# Side-chain replacements in a minibinder against IbrA

An exposed β-strand edge flanked by helices poses a double chemical problem: a partner has to satisfy the backbone's hydrogen-bonding groups while fitting the mixed polar and nonpolar side chains around them. This was the site that a 74-residue minibinder faced on IbrA, a co-activator of prophage gene expression from Enterobacteriaceae. All structures and binding effects were computed, not measured.

Target sequence: MSFIKYPLPESVLQATEQRIQWVMDNFSRICVSFSGGKDSTVMLHLTAQAARLQGKKICVLFIDWEAQFSCTIAHCEKLRALYADVIETFYWVALPLATQNALTQYKPQWQCWEPGTEWVRQPPPWAITHPGYFSFYQPGMSFEAFVSHFAEWFSQRRPRRRAGGHSRRRIAKSLYDDFFTA

Starting binder: SLRERVRNVIEEMYKSRGLEISEEILQKLIEEQLPTISKLKNGEYKDTVAIGFHMNFASVWFSDGSVLPFEFFN

Predicted complex (target, then binder):
């Protein structure tokens, strides 16, 4: 049987599994950011399977943009159920978040789950919809800001100041831009 | 040295994706990643992390907001 089950070469798969193992061995609380796409699905499978083998738990972050394809939503629900035994918390976020689209005269910015509007679908009953759930959440917050602050919020096992974590957002993401454009 | 190891990892990341990297960009990446790698090796990060996934680019996000590509982990 070829590696048709995982769309990765065998050597890349082995390296990824070893790196996940190292992270699992050296960190006790892990959250997988899951987009519903192919690459994030493979990484969720590998991480959840490693956790299962070690008797450990993981968390998952899924940001629901309201206008997700129904197949993506169904896929996410299926994975949530499939790995329920190893997921401590599945953060299914259905909060108003802004996306910064290309600026246009008509629609320079779009917000999912906008209060007071007719939504294209209802969030599932387990989704996080209360704006007070995350101490860092502010209405009008962008997707990128949410993910950055979530990482710091998830790490908070020690006292932190009000509005903490806003000052150190100099990530290597802009430096690795070649990986996304080339 | 640590700097040499960081260089080799970044070069392999680019090579494995069929990408060229200029020496200018390489030195910038090394300088940006060295502090994070040093903190990791010195045991300065606590036991909570997030794993982020982008198109062929997995990374670990630490509590101080710093990011380290997955290739830097054994």
């Amino acid at each position: 049987m070829s590696f048709i089950k995982y769309p990765l070469p065998e050597s890349v798969l082995q390296a990824t599994e070893q790196r996940i193992q190292w992270v699992m061995d050296n960190f006790s609380r892990i959250c997988v950011s899951f987009s519903g796409g192919k690459d994030s699905t493979v990484m969720l499978h590998l991480t959840a399977q490693a956790a299962r083998l070690q008797g450990k738990k993981i968390c998952v972050l899924f940001i629901d943009w309201e206008a997700q394809f129904s197949c993506t939503i169904a896929h996410c629900e299926k994975l949530r159920a499939l790995y329920a035994d190893v997921i401590e918390t599945f953060y299914w976020v259905a909060l108003p978040l802004a996306t910064q689209n290309a600026l246009t005269q008509y629609k320079p910015q779009w917000q999912c789950w906008e209060p007071g509007t007719e939504w294209v679908r209802q969030p599932p009953p387990w989704a996080i919809t209360h704006p007070g759930y995350f101490s860092f959440y502010q209405p009008g917050m962008s997707f990128e800001a949410f993910v950055s602050h979530f990482a710091e919020w998830f790490s908070q096992r020690r006292p932190r100041r009000r509005a903490g974590g806003h000052s150190r957002r100099r990530i290597a993401k802009s430096l690795y831009d070649d990986f996304f454009t080339a | 040295s640590l700097r040499e190891r960081v260089r080799n990892v970044i070069e392999e990341m680019y090579k494995s994706r069929g990408l060229e990297i200029s020496e200018e960009i390489l030195q910038k990446l090394i300088e940006e990643q060295l502090p994070t790698i040093s903190k990791l090796k010195n045991g300065e990060y606590k036991d909570t992390v997030a794993i982020g996934f982008h198109m062929n680019f997995a990374s670990v996000w630490f509590s101080d907001g710093s990011v380290l590509p997955f290739e830097f982990f054994n």

Each round was compared with the baseline, the best design up to that point. Replacements were always in the binder.

1. Thr48Ala shortened a residue in the binder's first strand that lay against the target's Arg29, Phe154 and Ser155. It was predicted to be a large loss for binding and was dropped. No reliable pose emerged, which suggested that threonine's packing helped seat the strand.

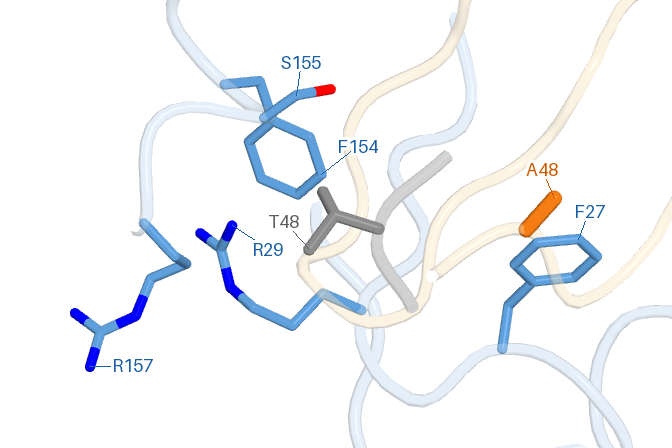
Thr48Ala, with the old side chain gray, the new one orange, and target residues including Arg29, Phe154 and Ser155 blue. Only one of the repeated predictions is pictured each time, with dashes for its possible hydrogen bonds; the text follows the consensus of the predictions, so the two can differ.

2. Tyr14His and Phe70Asp came together. Tyr14, in the first helix, had hydrogen-bonded to target Asp178 and touched target Phe179; the loop residue Phe70 had rested on target Arg19, Ile20 and Met43. With both replacements, the modelled binder gripped the target far worse, and neither was kept. It could not be placed with confidence. A charge against nonpolar side chains was a plausible cause, though untested alone.

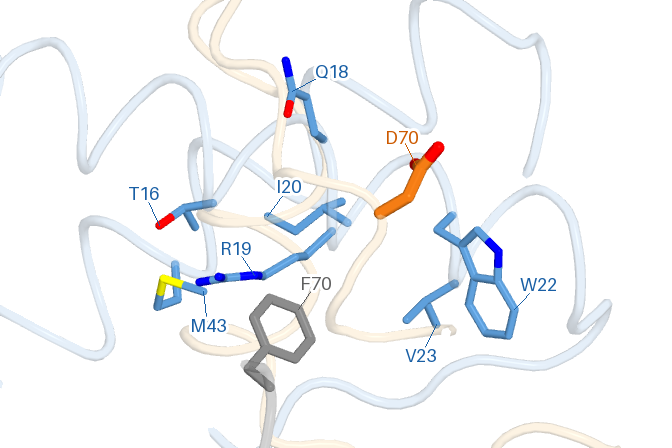
Phe70Asp near target Arg19, Ile20, Val23 and Met43.

3. Phe70Tyr added a hydroxyl to the same ring, beside target Arg19, Ile20 and Met43. Per the model, it probably lowered affinity, and phenylalanine stayed. The pose was again uncertain. Both variants at this position were consistent with a patch that disfavored polar groups.

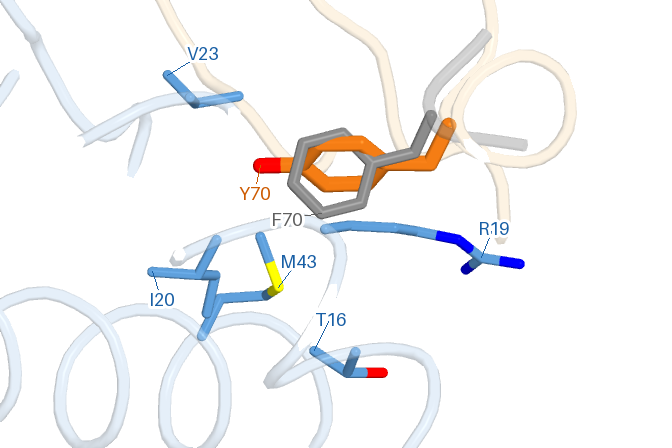
Phe70Tyr among target Thr16, Arg19, Ile20, Val23 and Met43.

4. Tyr14Met removed the ring that met target Asp178 and Phe179. It was predicted to be binding-neutral and was not kept. Methionine found no lasting contact, and the binder shifted, losing other contacts with target Phe179 while its Ile51 reached target Met43 and Thr47. These changes may have offset each other.

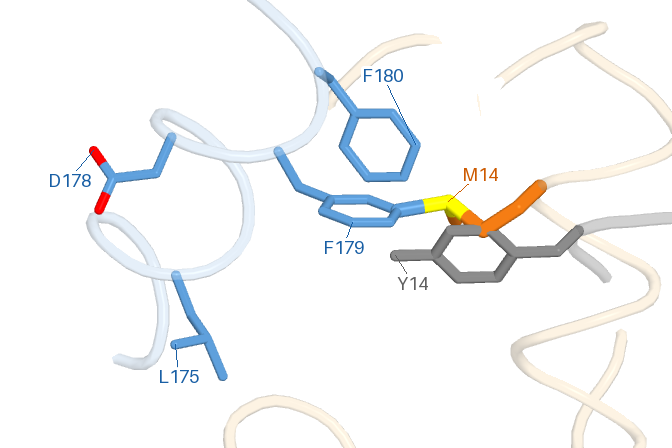
Tyr14Met beside target Leu175, Asp178, Phe179 and Phe180.

5. Met55Gln changed a loop residue that only grazed target Asp39. With it, the binder was expected to grip about as well, and the baseline stood. Glutamine lay against target Phe180, a contact that apparently added little.

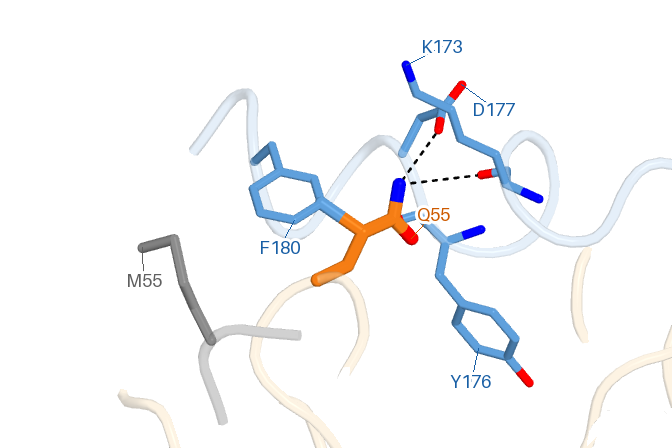
Met55Gln near target Lys173, Tyr176, Asp177 and Phe180.

6. His54Met replaced a first-strand residue resting on target Phe180. Per the model, it probably left affinity about unchanged, so histidine stayed. Methionine had no steady partner. Binder Asn56 gained a hydrogen bond to the backbone of target Phe179 and binder Ala58 met target Met43, perhaps compensating, although binder Trp61 left target Ala151.

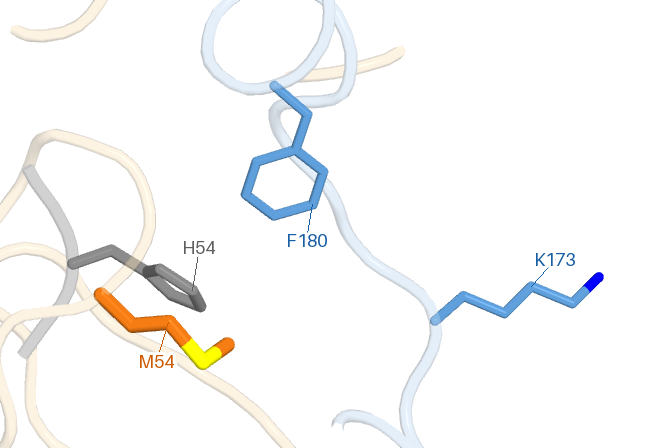
His54Met beside target Lys173 and Phe180.

7. Phe73Tyr altered a loop residue that leaned on target Arg19 and Trp22 and hydrogen-bonded to that arginine through its backbone. The prediction was a large loss for binding, and it was discarded. No dependable pose remained; the hydroxyl may have been too polar or too bulky here.

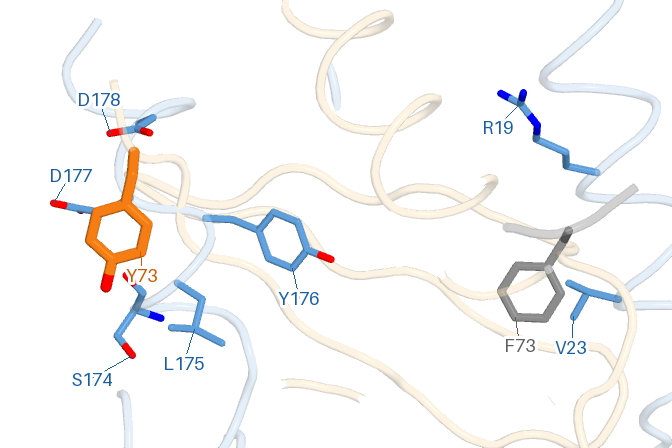
Phe73Tyr with target Arg19, Val23, Leu175 and Tyr176.

8. Lys46Phe, Asp47Trp and Asn74Phe put aromatic rings in the loops. Asp47 had made backbone hydrogen bonds with target Ser28 and Arg29, plus a side-chain bond to that serine. Lys46 and Asn74 had merely brushed target Phe27 and Arg19, respectively. The modelled binder gripped far worse, and all three were dropped. Its placement was unresolved. Losing aspartate's hydrogen bond may have mattered, but the effects could not be separated.

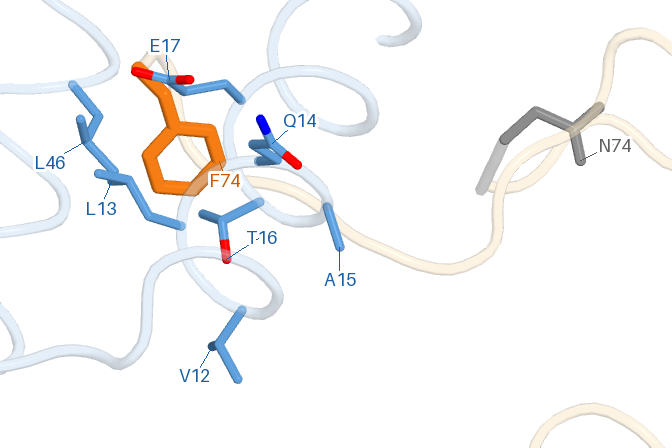
Asn74Phe with target Val12 through Glu17 and Leu46.

9. Arg17Glu reversed the charge of a first-helix residue touching target Phe179. Per the model, it probably made little difference to affinity, and it was not retained. Glutamate held no stable contact. The binder shifted, giving up helix contacts with target Tyr176 and Phe179 while its Ile51 met target Met43. As in round 4, those helix contacts seemed dispensable.

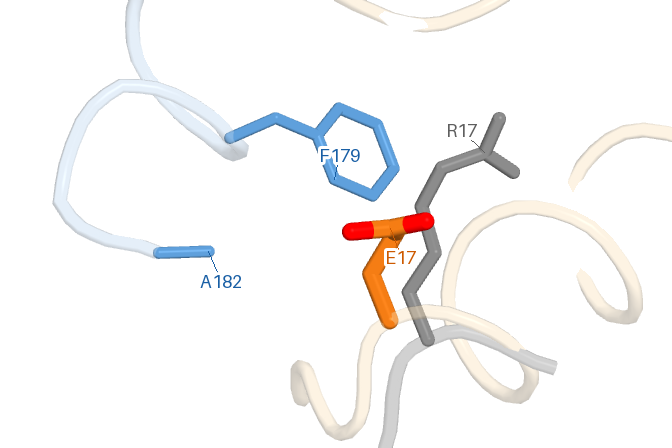
Arg17Glu near target Phe179 and Ala182.

10. Arg17Glu was combined with Asp47Lys and Glu71His. Arg17 had touched target Phe179, Asp47 had bonded to target Ser28 and Arg29, and the loop residue Glu71 had skimmed target Arg19. The set was a large predicted loss for binding and was rejected. No trustworthy pose was found. Since Arg17Glu alone was neutral, suspicion fell on the others, particularly the removal of Asp47, shared with round 8.

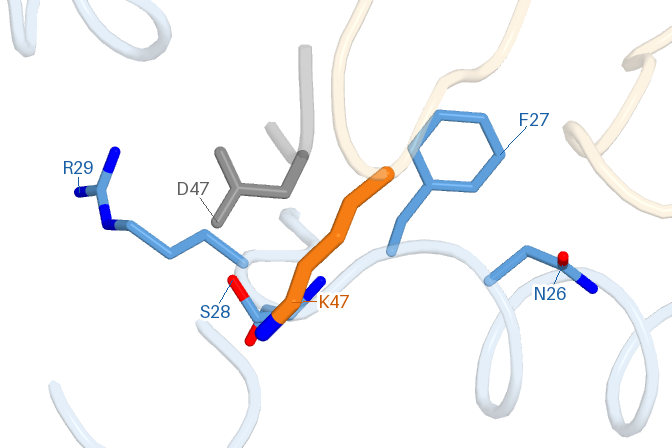
Asp47Lys beside target Asn26, Phe27, Ser28 and Arg29.

11. Ala50Val enlarged a first-strand residue that scarcely reached target Cys31 and Ala151. With it, the binder was predicted to grip far better, and this became the baseline. Valine packed against both and against target Phe150. The pose shifted: binder Ile51 gained target Val32, Met43 and Thr47, while the first helix lost contacts with target Tyr176, Asp178 and Phe179. Valine probably filled a nonpolar gap, and its β-branched shape suits a strand.

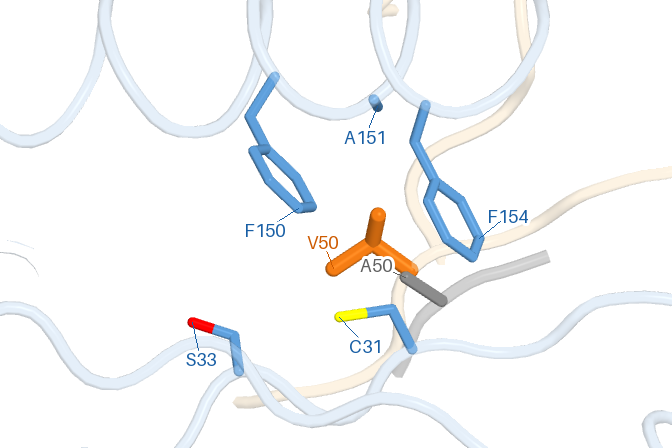
Ala50Val among target Cys31, Ser33, Phe150, Ala151 and Phe154.

12. Ser38Glu and Leu40Ile, in the second helix, accompanied Ile51Leu. Ser38 had grazed target Tyr176 and Leu40 had rested on it. Ile51 had paired with the target strand and touched its Val23, Ile30, Val32, Met43 and Thr47 surroundings. Per the model, the set probably lowered affinity, and it was dropped. Glu38 had no steady contact, and Ile40 added target Leu175. Leu51 kept the backbone pairing but lost target Val32, Met43 and Thr47 as the pose shifted, suggesting, without proving, that isoleucine's shape fitted better.

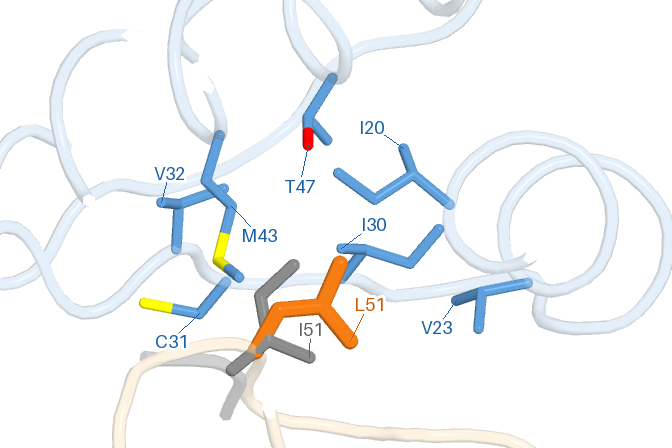
Ile51Leu among target Val23, Ile30, Val32, Met43 and Thr47.

13. Ile37Pro, Lys46Asp and Phe53Pro changed the second helix, a loop and the first strand. Ile37's backbone had bonded to target Tyr176, Lys46 had lightly touched the region around target Phe27, and Phe53 had covered target Asp39, Ser40 and Met43. Together they were a large computed loss for binding, and none was kept. The binder docked differently, with Pro37 on target Asn26 and Phe27, Asp46 bonded to target Ser155, and Pro53 on target Asp39 and Asp178. The prolines, lacking backbone NH groups, may have distorted the helix and strand.

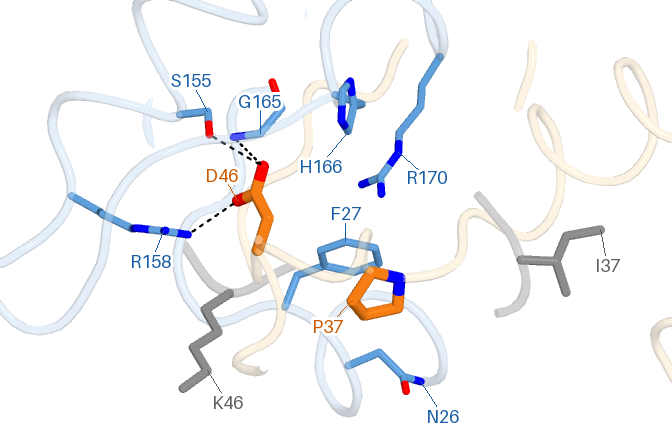
Lys46Asp and Ile37Pro with target residues including Asn26, Phe27 and Ser155.

14. Tyr45Trp, Phe53Leu and Asn74Asp came next. The loop residue Tyr45 had lain on target Phe27, and Phe53 on target Asp39, Ser40 and Met43; Asn74 had hydrogen-bonded to target Arg19. The modelled binder gripped worse, and the baseline stood. In a shifted pose, Trp45 and Asp74 lacked steady partners and Leu53 no longer reached target Met43. Any of these losses could have contributed.

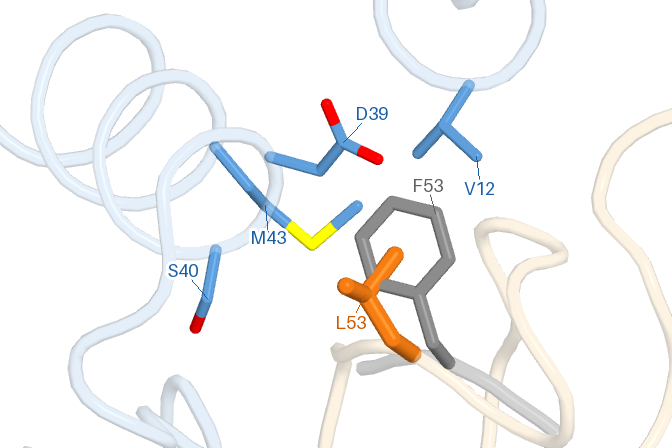
Phe53Leu near target Val12, Asp39, Ser40 and Met43.

15. Ser38Asp and Phe73Leu replaced residues that had, respectively, brushed target Tyr176 and leaned on target Trp22. Per the model, the pair probably boosted affinity, and both entered the baseline. Asp38 made no lasting contact, while Leu73 stayed on the tryptophan. The pose shifted, and binder Phe70 gained a backbone hydrogen bond to target Arg19 and packing on target Ile20 and Met43. Leucine, smaller and less polar than round 7's tyrosine, may have let the loop settle, though neither replacement was tested alone.

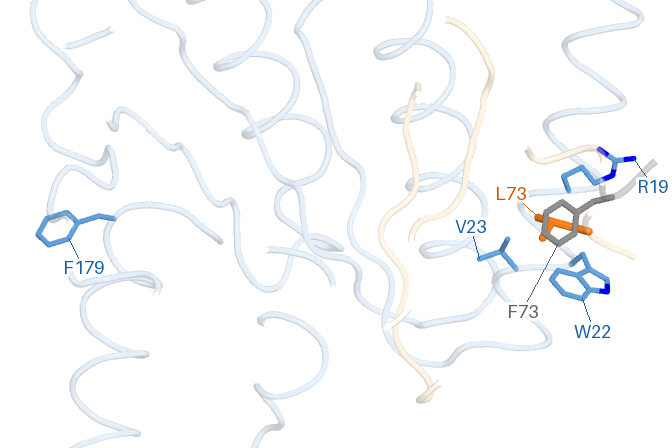
Phe73Leu beside target Arg19, Trp22, Val23 and Phe179.

16. Asn74Ile changed the binder's terminal residue, which by then had no steady target contact. It was predicted to be binding-neutral, and asparagine stayed. Isoleucine lay against target Arg19 in a shifted pose, but packing at a presumably mobile chain end seemed worth little.

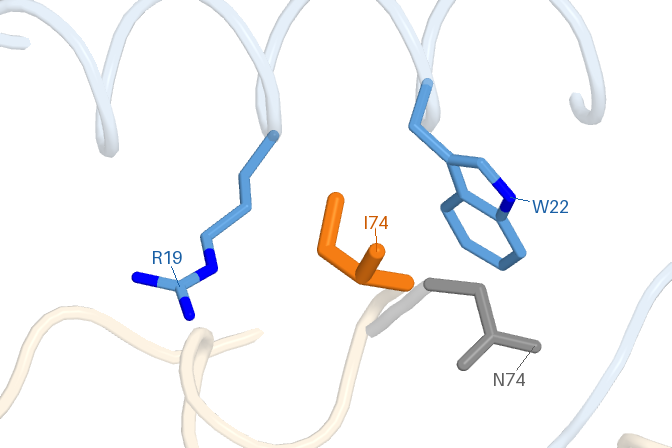
Asn74Ile beside target Arg19 and Trp22.

17. Arg17Asn and Pro35Glu changed helix residues without stable target contacts, and Ala58Pro changed a second-strand residue that just reached target Met43. With all three, the binder was predicted to grip better, and they were kept. Asn17 and Glu35 remained unengaged and Pro58 only grazed the same methionine, so the contacts did not explain the gain. Removing a helical proline might have steadied the fold.

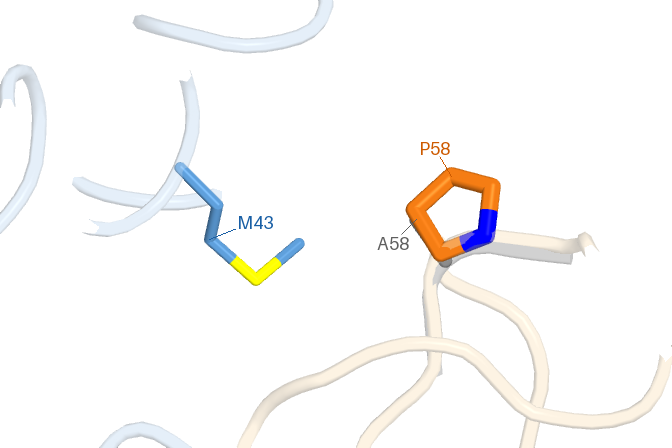
Ala58Pro near target Met43.

The best design overall came from round 17 and carried Arg17Asn, Pro35Glu, Ser38Asp, Ala50Val, Ala58Pro and Phe73Leu. Its predicted binding ranked far above that of the start, and its interface was modelled with confidence.

Final binder: SLRERVRNVIEEMYKSNGLEISEEILQKLIEEQLETIDKLKNGEYKDTVVIGFHMNFPSVWFSDGSVLPFEFLN

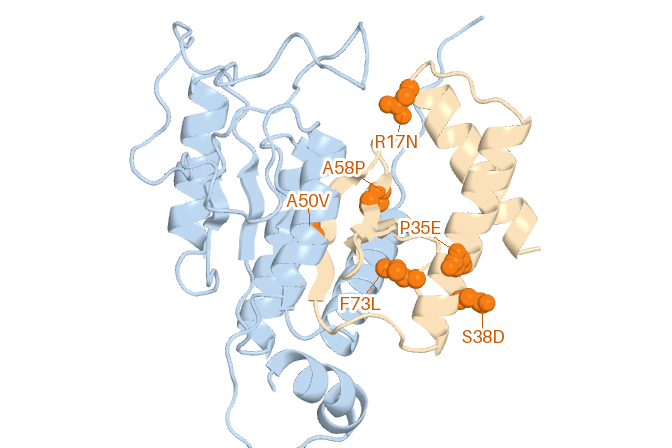
The final complex, with the target pale blue, the binder pale orange, and side chains that differ from the start as orange spheres.

The predictions favored a binder whose residues 47, 49 and 51 paired, backbone to backbone, with the target between Ser28 and Ser33. Along this stretch they favored Thr48 against target Phe154 and Ser155, and Val50 against target Cys31, Phe150 and Ala151; alanine fared far worse at either position. Combined replacements gave weaker support for keeping the hydrogen-bonding Asp47, β-branched Ile51 and aromatic Phe53.

The predictions also favored nonpolar side chains in the binder's terminal loop, with Phe70 on target Ile20 and Met43 and Leu73 on target Trp22. Contacts from the first helix to the target's C-terminal stretch appeared expendable. The changes to avoid were tyrosine at binder positions 70 and 73 and, less certainly, a charge at 70, tryptophan or lysine at 47, and proline at 37 or 53.